# Editing a minibinder against a Bilophila HPt domain-containing protein

The target was an HPt domain-containing protein from Bilophila.

Target sequence: MSDRETQPGSIIPGVDWESGVKRLMGNEQLYRKLLAKFAASYGDAAGRIRDALSAGDRQTAHNELHTLKGVTANLSLAPLADLVLAAEQAVKYDDTEHENECIDAMSRELDAVIKALSKL

Starting binder sequence: SDFVDKDELQELAVKLVDKFEDVVSDEYVVDFVMRVFELASQDPEAAKKVKKLVKKFLKEIESPTDEEEREKLFNKLKDELNELFKKAKKKRQ

The two are predicted to dock like this:
């Protein structure tokens, strides 16, 4: 049953499947459960971050980015994790000229990963 | 690894996560699961200790508890897991 989900045609862009499963001692079913929790909880993270910044609450935006960085790194979502780090740094150092660009790039990758995960 | 029945550890970890999901952020759930498996993969003694710890807390959480008590219990679990992780690292050095 689980072997159908790891066929060559099921490569998921932005998700290092082999790394994620290996870190769980080969437990693909558990990796799927954790990815599903990520998709359910962080699908609107970019919106929450933008809302916090619009309200002038930069601490909340930074805390959200810090949390997202940790989760994406743990789940082996490396391209997204890199973009979250860039967005976190832009918010942390008040780099407002690049802040919107970083958050937009992160948001696009997050949406792409969530969409790819919905097809599991 | 060869040190622990991975299917059993997976079942125990999923059950424990489900018992705490209303009081823990998803960051901590993911981190907790990754640390359980990282510790279990190090050696047979670490694998035995982490399995025993997960079973202990599964028993402790079976009683009805309010949200505050469940959060306190999860924090205790995190502390005990961190101590096992520190001991395993010292042993390997």

Every structure and binding outcome described here was predicted by computation, and none was measured.

## Round 1: Glu27 to Pro

The starting design served as the first reference. Its Glu27, in helix 2, rested against target Thr67 and Val71. Changing it to Pro was predicted to impair binding, and the variant could not be placed on the target with confidence. Proline lacks an amide hydrogen and restricts the backbone, so it may have disturbed this part of the helix.

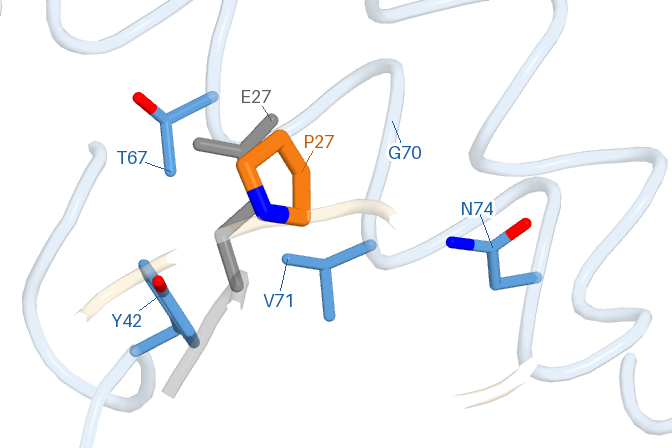
Binder Glu27 to Pro, with the old side chain in gray, the new one in orange, and target residues including Tyr42, Thr67 and Val71 in blue. Here and below, any dashes link polar atoms that lie close in one sampled model; the text follows the consensus of the predictions, so the two can differ.

## Round 2: Glu27 to Lys

The same binder glutamate, lying on target Thr67 and Val71, was next changed to Lys, reversing its charge. The variant scored about level with the reference and was not kept. Lys27 still touched Thr67 and exchanged Val71 for target Tyr42. Charge seemed to matter little here, perhaps because both residues could pack through the nonpolar stems of their side chains.

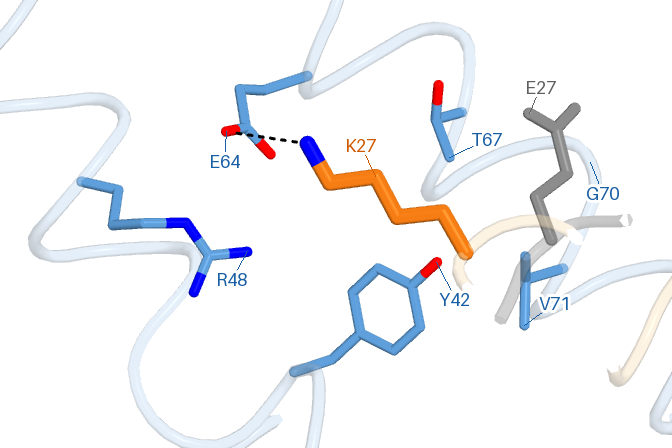
Binder Glu27 to Lys near target Tyr42, Thr67 and Val71.

## Round 3: Phe37 to Met

Binder Phe37, whose ring projected from helix 2 onto target Leu24, Met25 and Leu30, was replaced with Met. The edit was computed to be unfavorable, and no reliable bound arrangement emerged. Methionine is also hydrophobic, but its thin, flexible chain probably covered this patch less well than a broad, rigid ring.

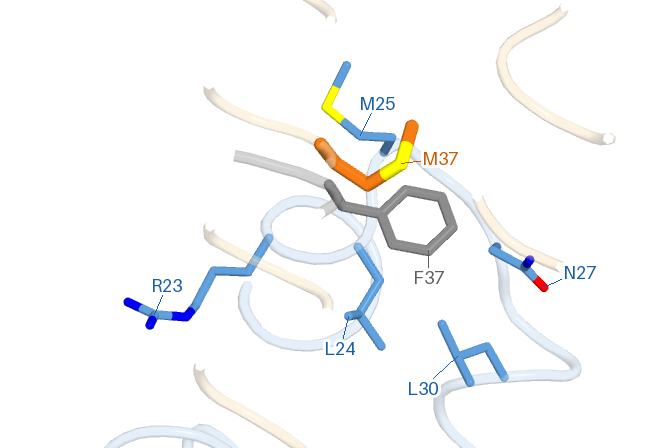
Binder Phe37 to Met beside target Leu24, Met25 and Leu30.

## Round 4: Val30 to Leu

Val30, in binder helix 2, sat against target Leu34 and Leu75. The variant with Leu, one carbon larger, scored below the reference. Its position on the target was uncertain, so the cause could only be inferred: the space by the two target leucines may have suited a compact side chain better than a longer one.

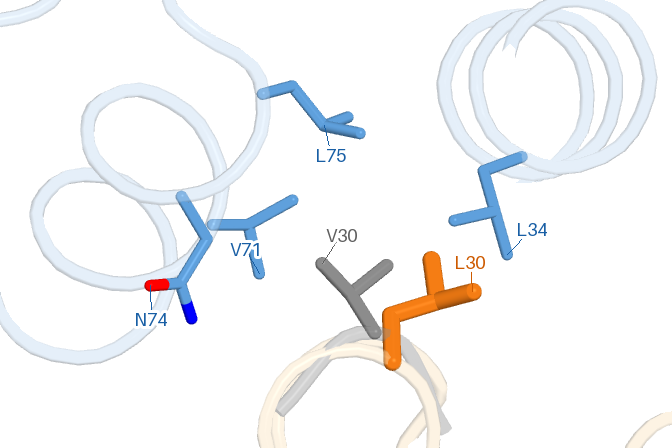
Binder Val30 to Leu, overlaid on the earlier design's pose, with target Leu34, Val71, Asn74 and Leu75.

## Round 5: Val4 to Leu

In the loop near the binder's N terminus, Val4 touched target Met25. Substituting Leu was predicted to impair binding and left no dependable model of the complex. Both residues are nonpolar, and the original contact offered no clear explanation for the difference.

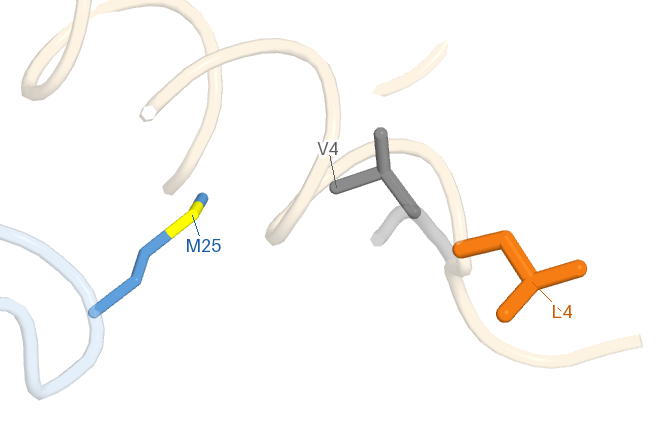
Binder Val4 to Leu next to target Met25.

## Round 6: Val33 to Lys

Binder Val33, in helix 2, contacted target Leu30 and Leu34. Lys at this position was computed to be unfavorable, and the binding mode became uncertain. A charged amino group is costly to remove from water, and the two leucines offered no polar partner in return, which likely accounted for the loss.

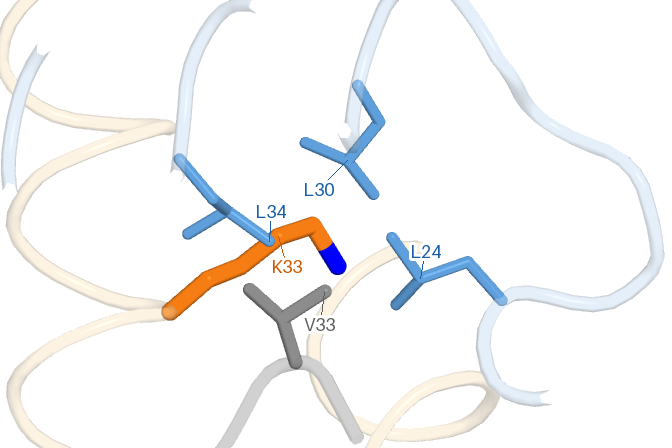
Binder Val33 to Lys facing target Leu24, Leu30 and Leu34.

## Round 7: Glu21 to Val

Glu21, in the loop between binder helices 1 and 2, formed a salt bridge with target Lys37. With Val in its place, the design scored below the reference and could not be reliably positioned. Valine cannot pair with a lysine's charge, so losing the bridge was a plausible cause, although the branched residue might also have altered the loop.

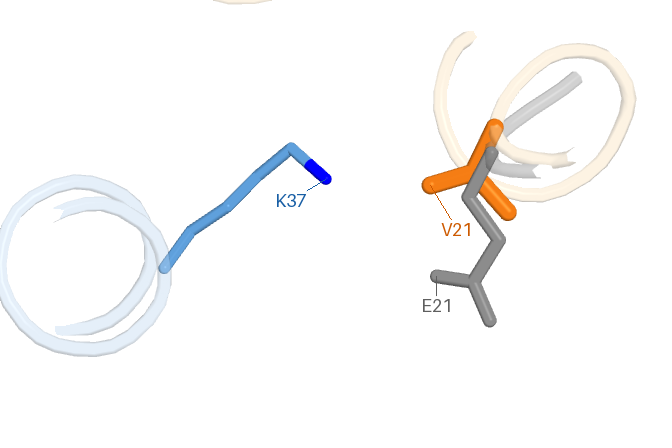
Binder Glu21 to Val near target Lys37.

## Round 8: Ser41 to Glu

The binder's Ser41, in helix 2, had no consistent contact with the target. Its replacement by Glu was predicted to impair binding. The modeled complex was too uncertain to show why, though a longer, charged side chain may have been hard to accommodate at the edge of the interface.

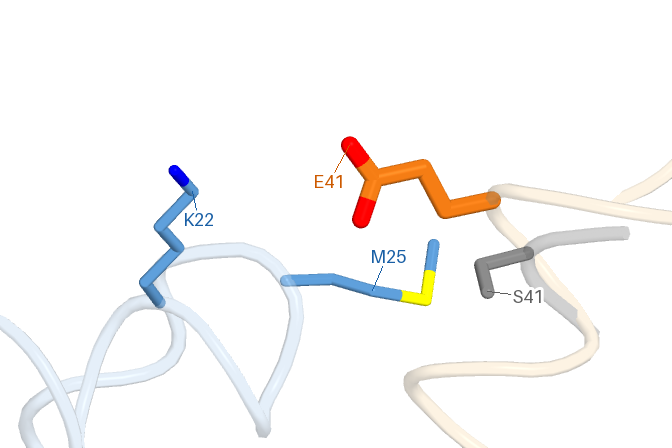
Binder Ser41 to Glu, overlaid on the earlier design's pose, with target Lys22 and Met25.

## Round 9: Val33 to Ile

Binder Val33, against target Leu30 and Leu34, was this time changed to Ile. The edit was computed to be favorable, and the variant became the reference.

Ile33 touched the same two leucines, while binder Lys6 gained a hydrogen bond to the backbone of target Met25. Isoleucine keeps valine's branched, nonpolar character and adds one carbon. It probably filled this hydrophobic site more fully, without the charge that lysine had brought.

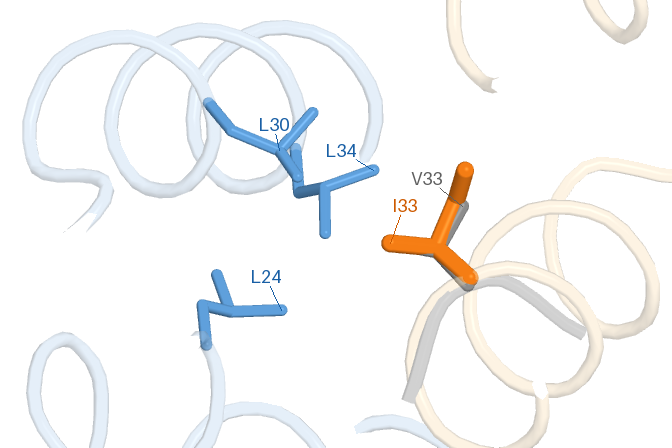
Binder Val33 to Ile facing target Leu24, Leu30 and Leu34.

## Round 10: Ser41 to Leu

In the new reference, binder Ser41 lay against target Met25. The Leu variant scored below that reference, so Ser stayed. Leu41 also touched Met25, leaving the loss unexplained by contacts alone. Together with the glutamate result, it suggested that this position preferred a small residue.

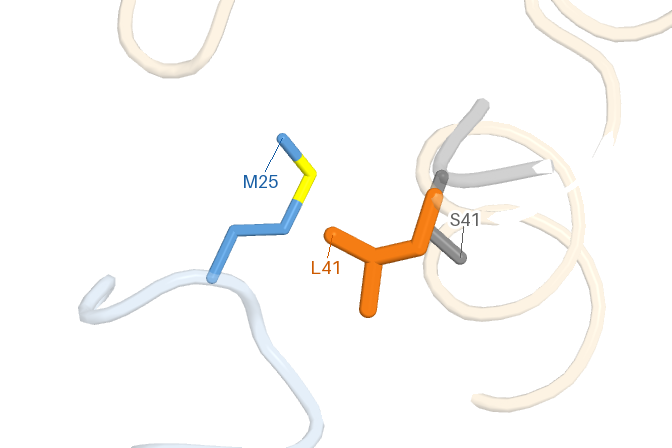
Binder Ser41 to Leu beside target Met25.

## Round 11: Asp7 to Val

Asp7, in binder helix 1, only grazed target Asn27. Exchanging it for Val was predicted to impair binding, and no well-defined complex resulted. So faint a contact hardly explained the outcome; the aspartate may instead have helped through its charge or by stabilizing the beginning of the helix.

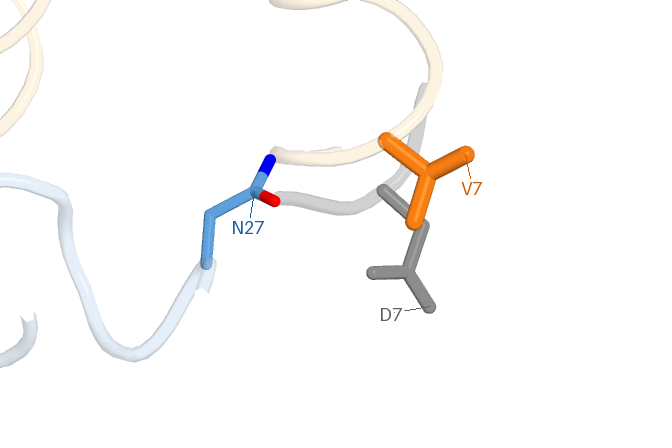
Binder Asp7 to Val near target Asn27.

## Round 12: Val14 to Ser

Binder Val14, in helix 1, made marginal contact with target Leu30 and Lys33. The edit to Ser was predicted to improve binding, and it joined Ile33 in the reference.

Ser14 formed a hydrogen bond to target Lys33, and binder Val17 settled against target Lys33 and Lys37. Some packing was lost: binder Gln10 and Ile33 left target Leu30, and binder Phe37 left target Asn27. The small hydroxyl side chain apparently gave the lysine a partner and let the helix sit differently, outweighing those losses.

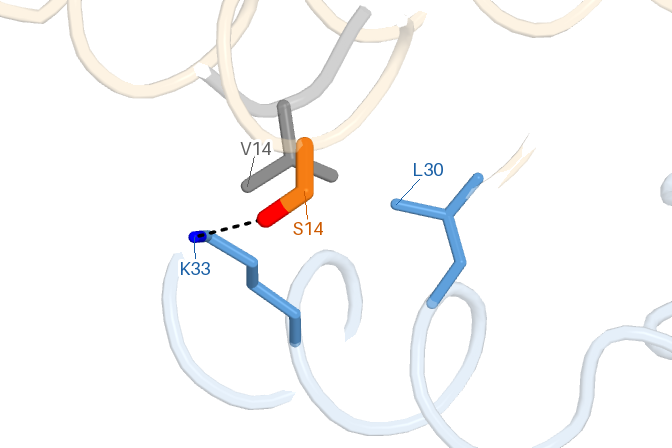
Binder Val14 to Ser with target Leu30 and Lys33.

## Round 13: Asp2 to Met

Asp2, in the binder's N-terminal loop, brushed target Met25. Met in its place was computed to be roughly neutral, and the reference stood. Met2 packed against Met25, and binder Gln10 gained a hydrogen bond to target Gln29. These additions brought no clear benefit, possibly because holding a flexible chain end in place has a cost of its own.

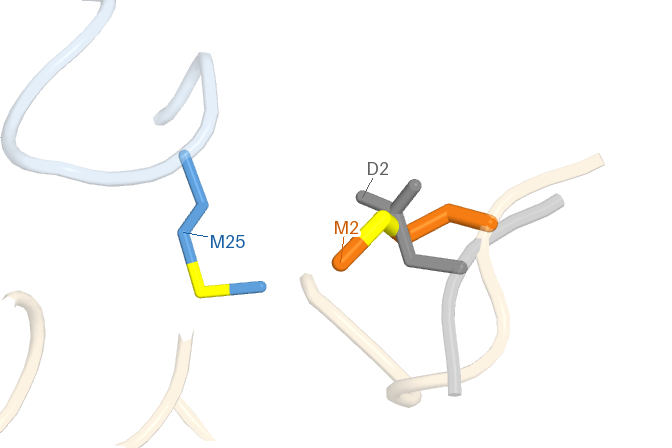
Binder Asp2 to Met next to target Met25.

## Round 14: Ala40 to Pro

Binder Ala40, late in helix 2 and just within reach of target Met25, was changed to Pro. The variant scored far below the reference and had no trustworthy placement on the target. With so little direct contact to lose, the likelier cause was the backbone: proline would interrupt the hydrogen bonding of the helix one turn from binder Phe37.

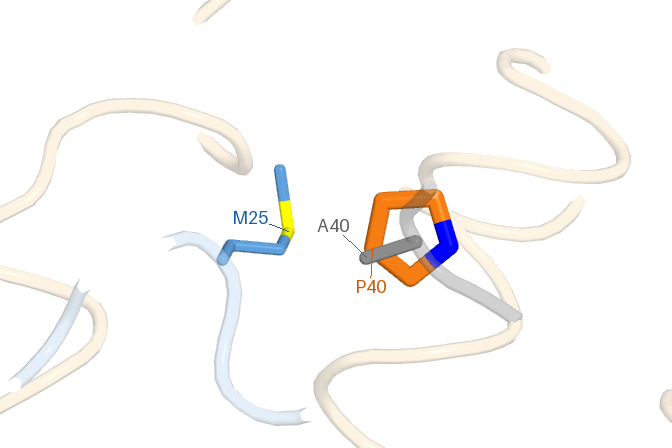
Binder Ala40 to Pro near target Met25.

## Round 15: Met34 to Glu

Met34, in binder helix 2, lay across target Arg23, Leu24 and Asn74. Replacing it with Glu was computed to be strongly unfavorable.

Glu34 formed a salt bridge with Arg23 in place of that packing. Binder Val30 picked up target Asn74, and binder Ile33 picked up target Leu24 and Leu30. In helix 1, however, Ser14 lost its hydrogen bond to target Lys33, and Val17 left both target lysines. The new bridge seemingly could not repay the loss of methionine's packing and the disturbance to the other helix.

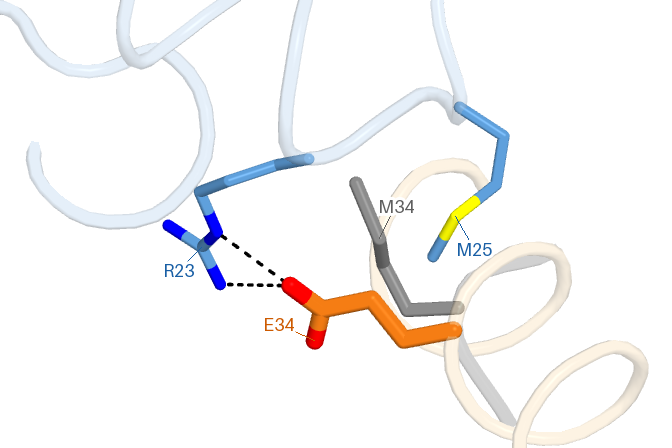
Binder Met34 to Glu, with the old binder overlaid on the new pose, beside target Arg23 and Met25.

## Round 16: Val30 to Trp

Binder Val30, which by now rested on target Val71 and Leu75, was changed to Trp. This was predicted to impair binding severely, and the model gave no convincing bound orientation. Leucine had already been unfavorable here, and the greater penalty for a bulky indole ring was consistent with a site that had little spare room.

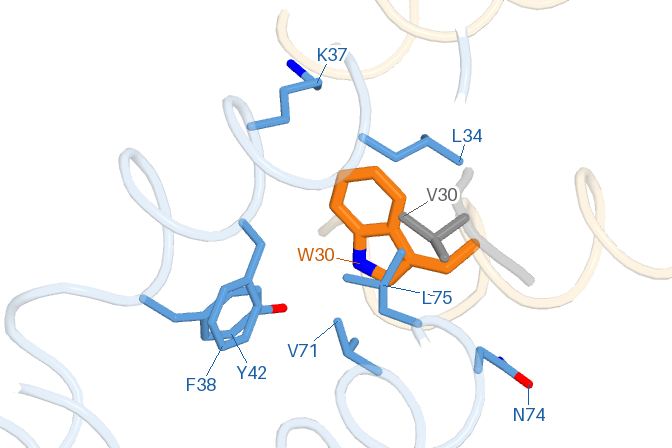
Binder Val30 to Trp among target Leu34, Phe38, Tyr42, Val71 and Leu75.

## Round 17: Val17 to Ala

Val17, in binder helix 1, leaned on target Lys33 and Lys37. Trimmed to Ala, the design scored far below the reference.

Ala17 made no lasting target contact. Binder Ser14 lost its hydrogen bond to target Lys33, the backbone of binder Glu27 lost one to target Tyr42, and binder Val30 left target Val71, although binder Ile33 regained target Leu30. Valine's methyl groups probably rested on the nonpolar stems of the lysines and helped position the wider interface.

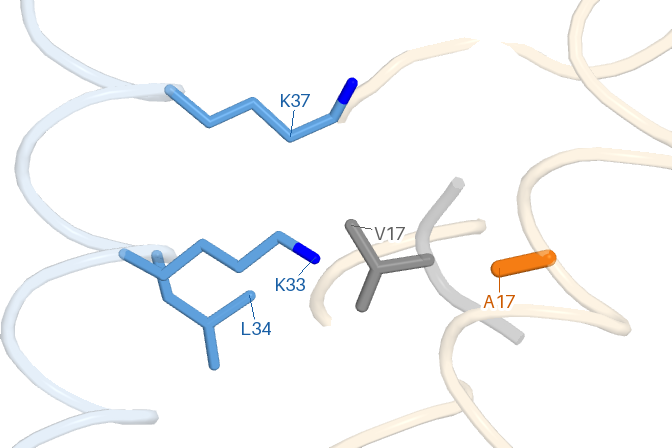
Binder Val17 to Ala with target Lys33, Leu34 and Lys37.

## Round 18: Gln10 to Asp

Binder Gln10, in helix 1, touched target Asn27. The edit to Asp was predicted to leave binding about unchanged and was not carried forward. Asp10 kept the contact and added a hydrogen bond to Asn27. That bond may have gained little because it replaced similar bonds to water.

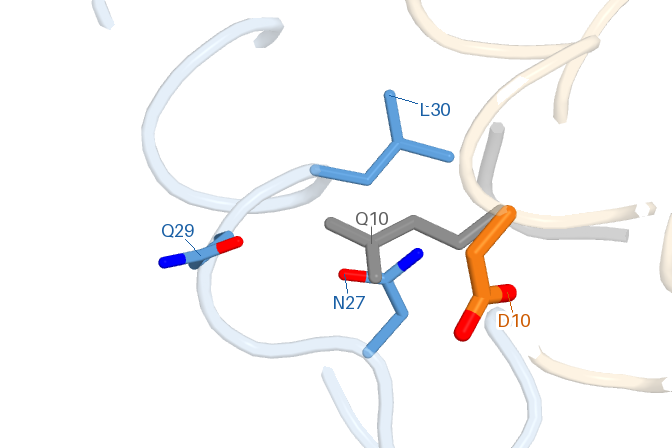
Binder Gln10 to Asp near target Asn27, Gln29 and Leu30.

## Round 19: Asp26 to Ile

Asp26, in binder helix 2, packed against target Lys37 and Ser41, forming a salt bridge with the first and a hydrogen bond with the second. Its replacement by Ile was predicted to improve binding greatly, and the variant became the reference.

Ile26 gave up both polar bonds and lay against target Lys37 and Tyr42. Binder Glu21 recovered the salt bridge to Lys37 seen in the starting design, binder Ser25 gained a hydrogen bond to Tyr42, and binder Ala13 met target Leu30. The tyrosine ring and lysine stem probably suited a hydrophobic partner, while Glu21 took over pairing with the lysine's charge.

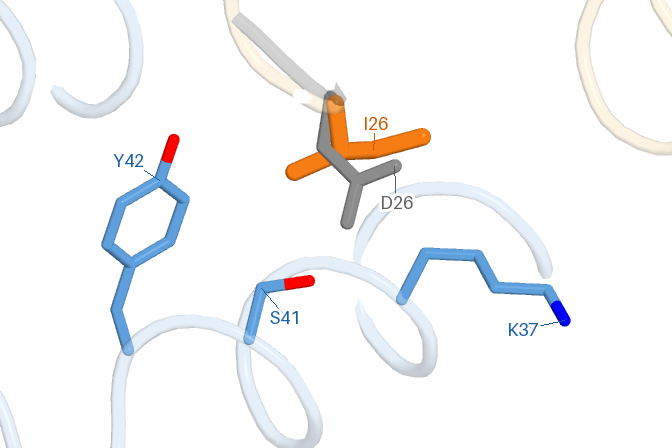
Binder Asp26 to Ile with target Lys37, Ser41 and Tyr42.

## The final design

The best design came from round 19. It combined Val33 to Ile, Val14 to Ser and Asp26 to Ile, and it scored far above the starting design, with a confidently predicted interface.

Final binder sequence: SDFVDKDELQELASKLVDKFEDVVSIEYVVDFIMRVFELASQDPEAAKKVKKLVKKFLKEIESPTDEEEREKLFNKLKDELNELFKKAKKKRQ

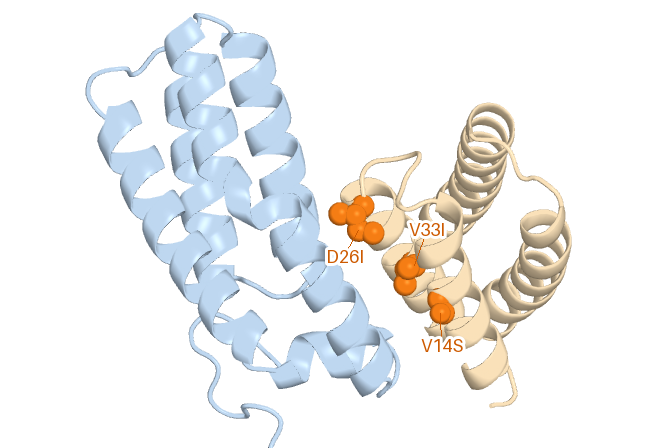
The final complex, with the target in pale blue, the binder in pale orange and the side chains that differ from the start as orange spheres.

## What the predictions favored for this target

The predictions favored a hydrophobic face on binder helix 2, with each side chain sized to its site. Ile26 covered target Lys37 and Tyr42, compact Val30 met target Val71 and Leu75, and Ile33 met target Leu34. Met34 reached target Leu24 and Asn74, and aromatic Phe37 spanned target Leu24, Met25 and Leu30.

Beside this face, they favored partners for both the stems and the charged tips of target Lys33 and Lys37. Binder Val17 supplied nonpolar packing, Ser14 a hydrogen bond, and Asp18 and Glu21 salt bridges. Binder positions 2, 10 and 27 were more permissive, accepting Met, Asp and Lys respectively with little predicted change.

On the binder, the predictions disfavored proline at 27 or 40, larger residues at 30 or 41, Lys at 33, Glu at 34, and the loss of side-chain bulk at 17 or of the ring at 37. They also disfavored Leu at 4 and Val in place of the acids at 7 and 21. An added salt bridge or hydrogen bond did not by itself ensure better predicted binding; the favorable edits appeared to suit their local surface while also supporting contacts elsewhere.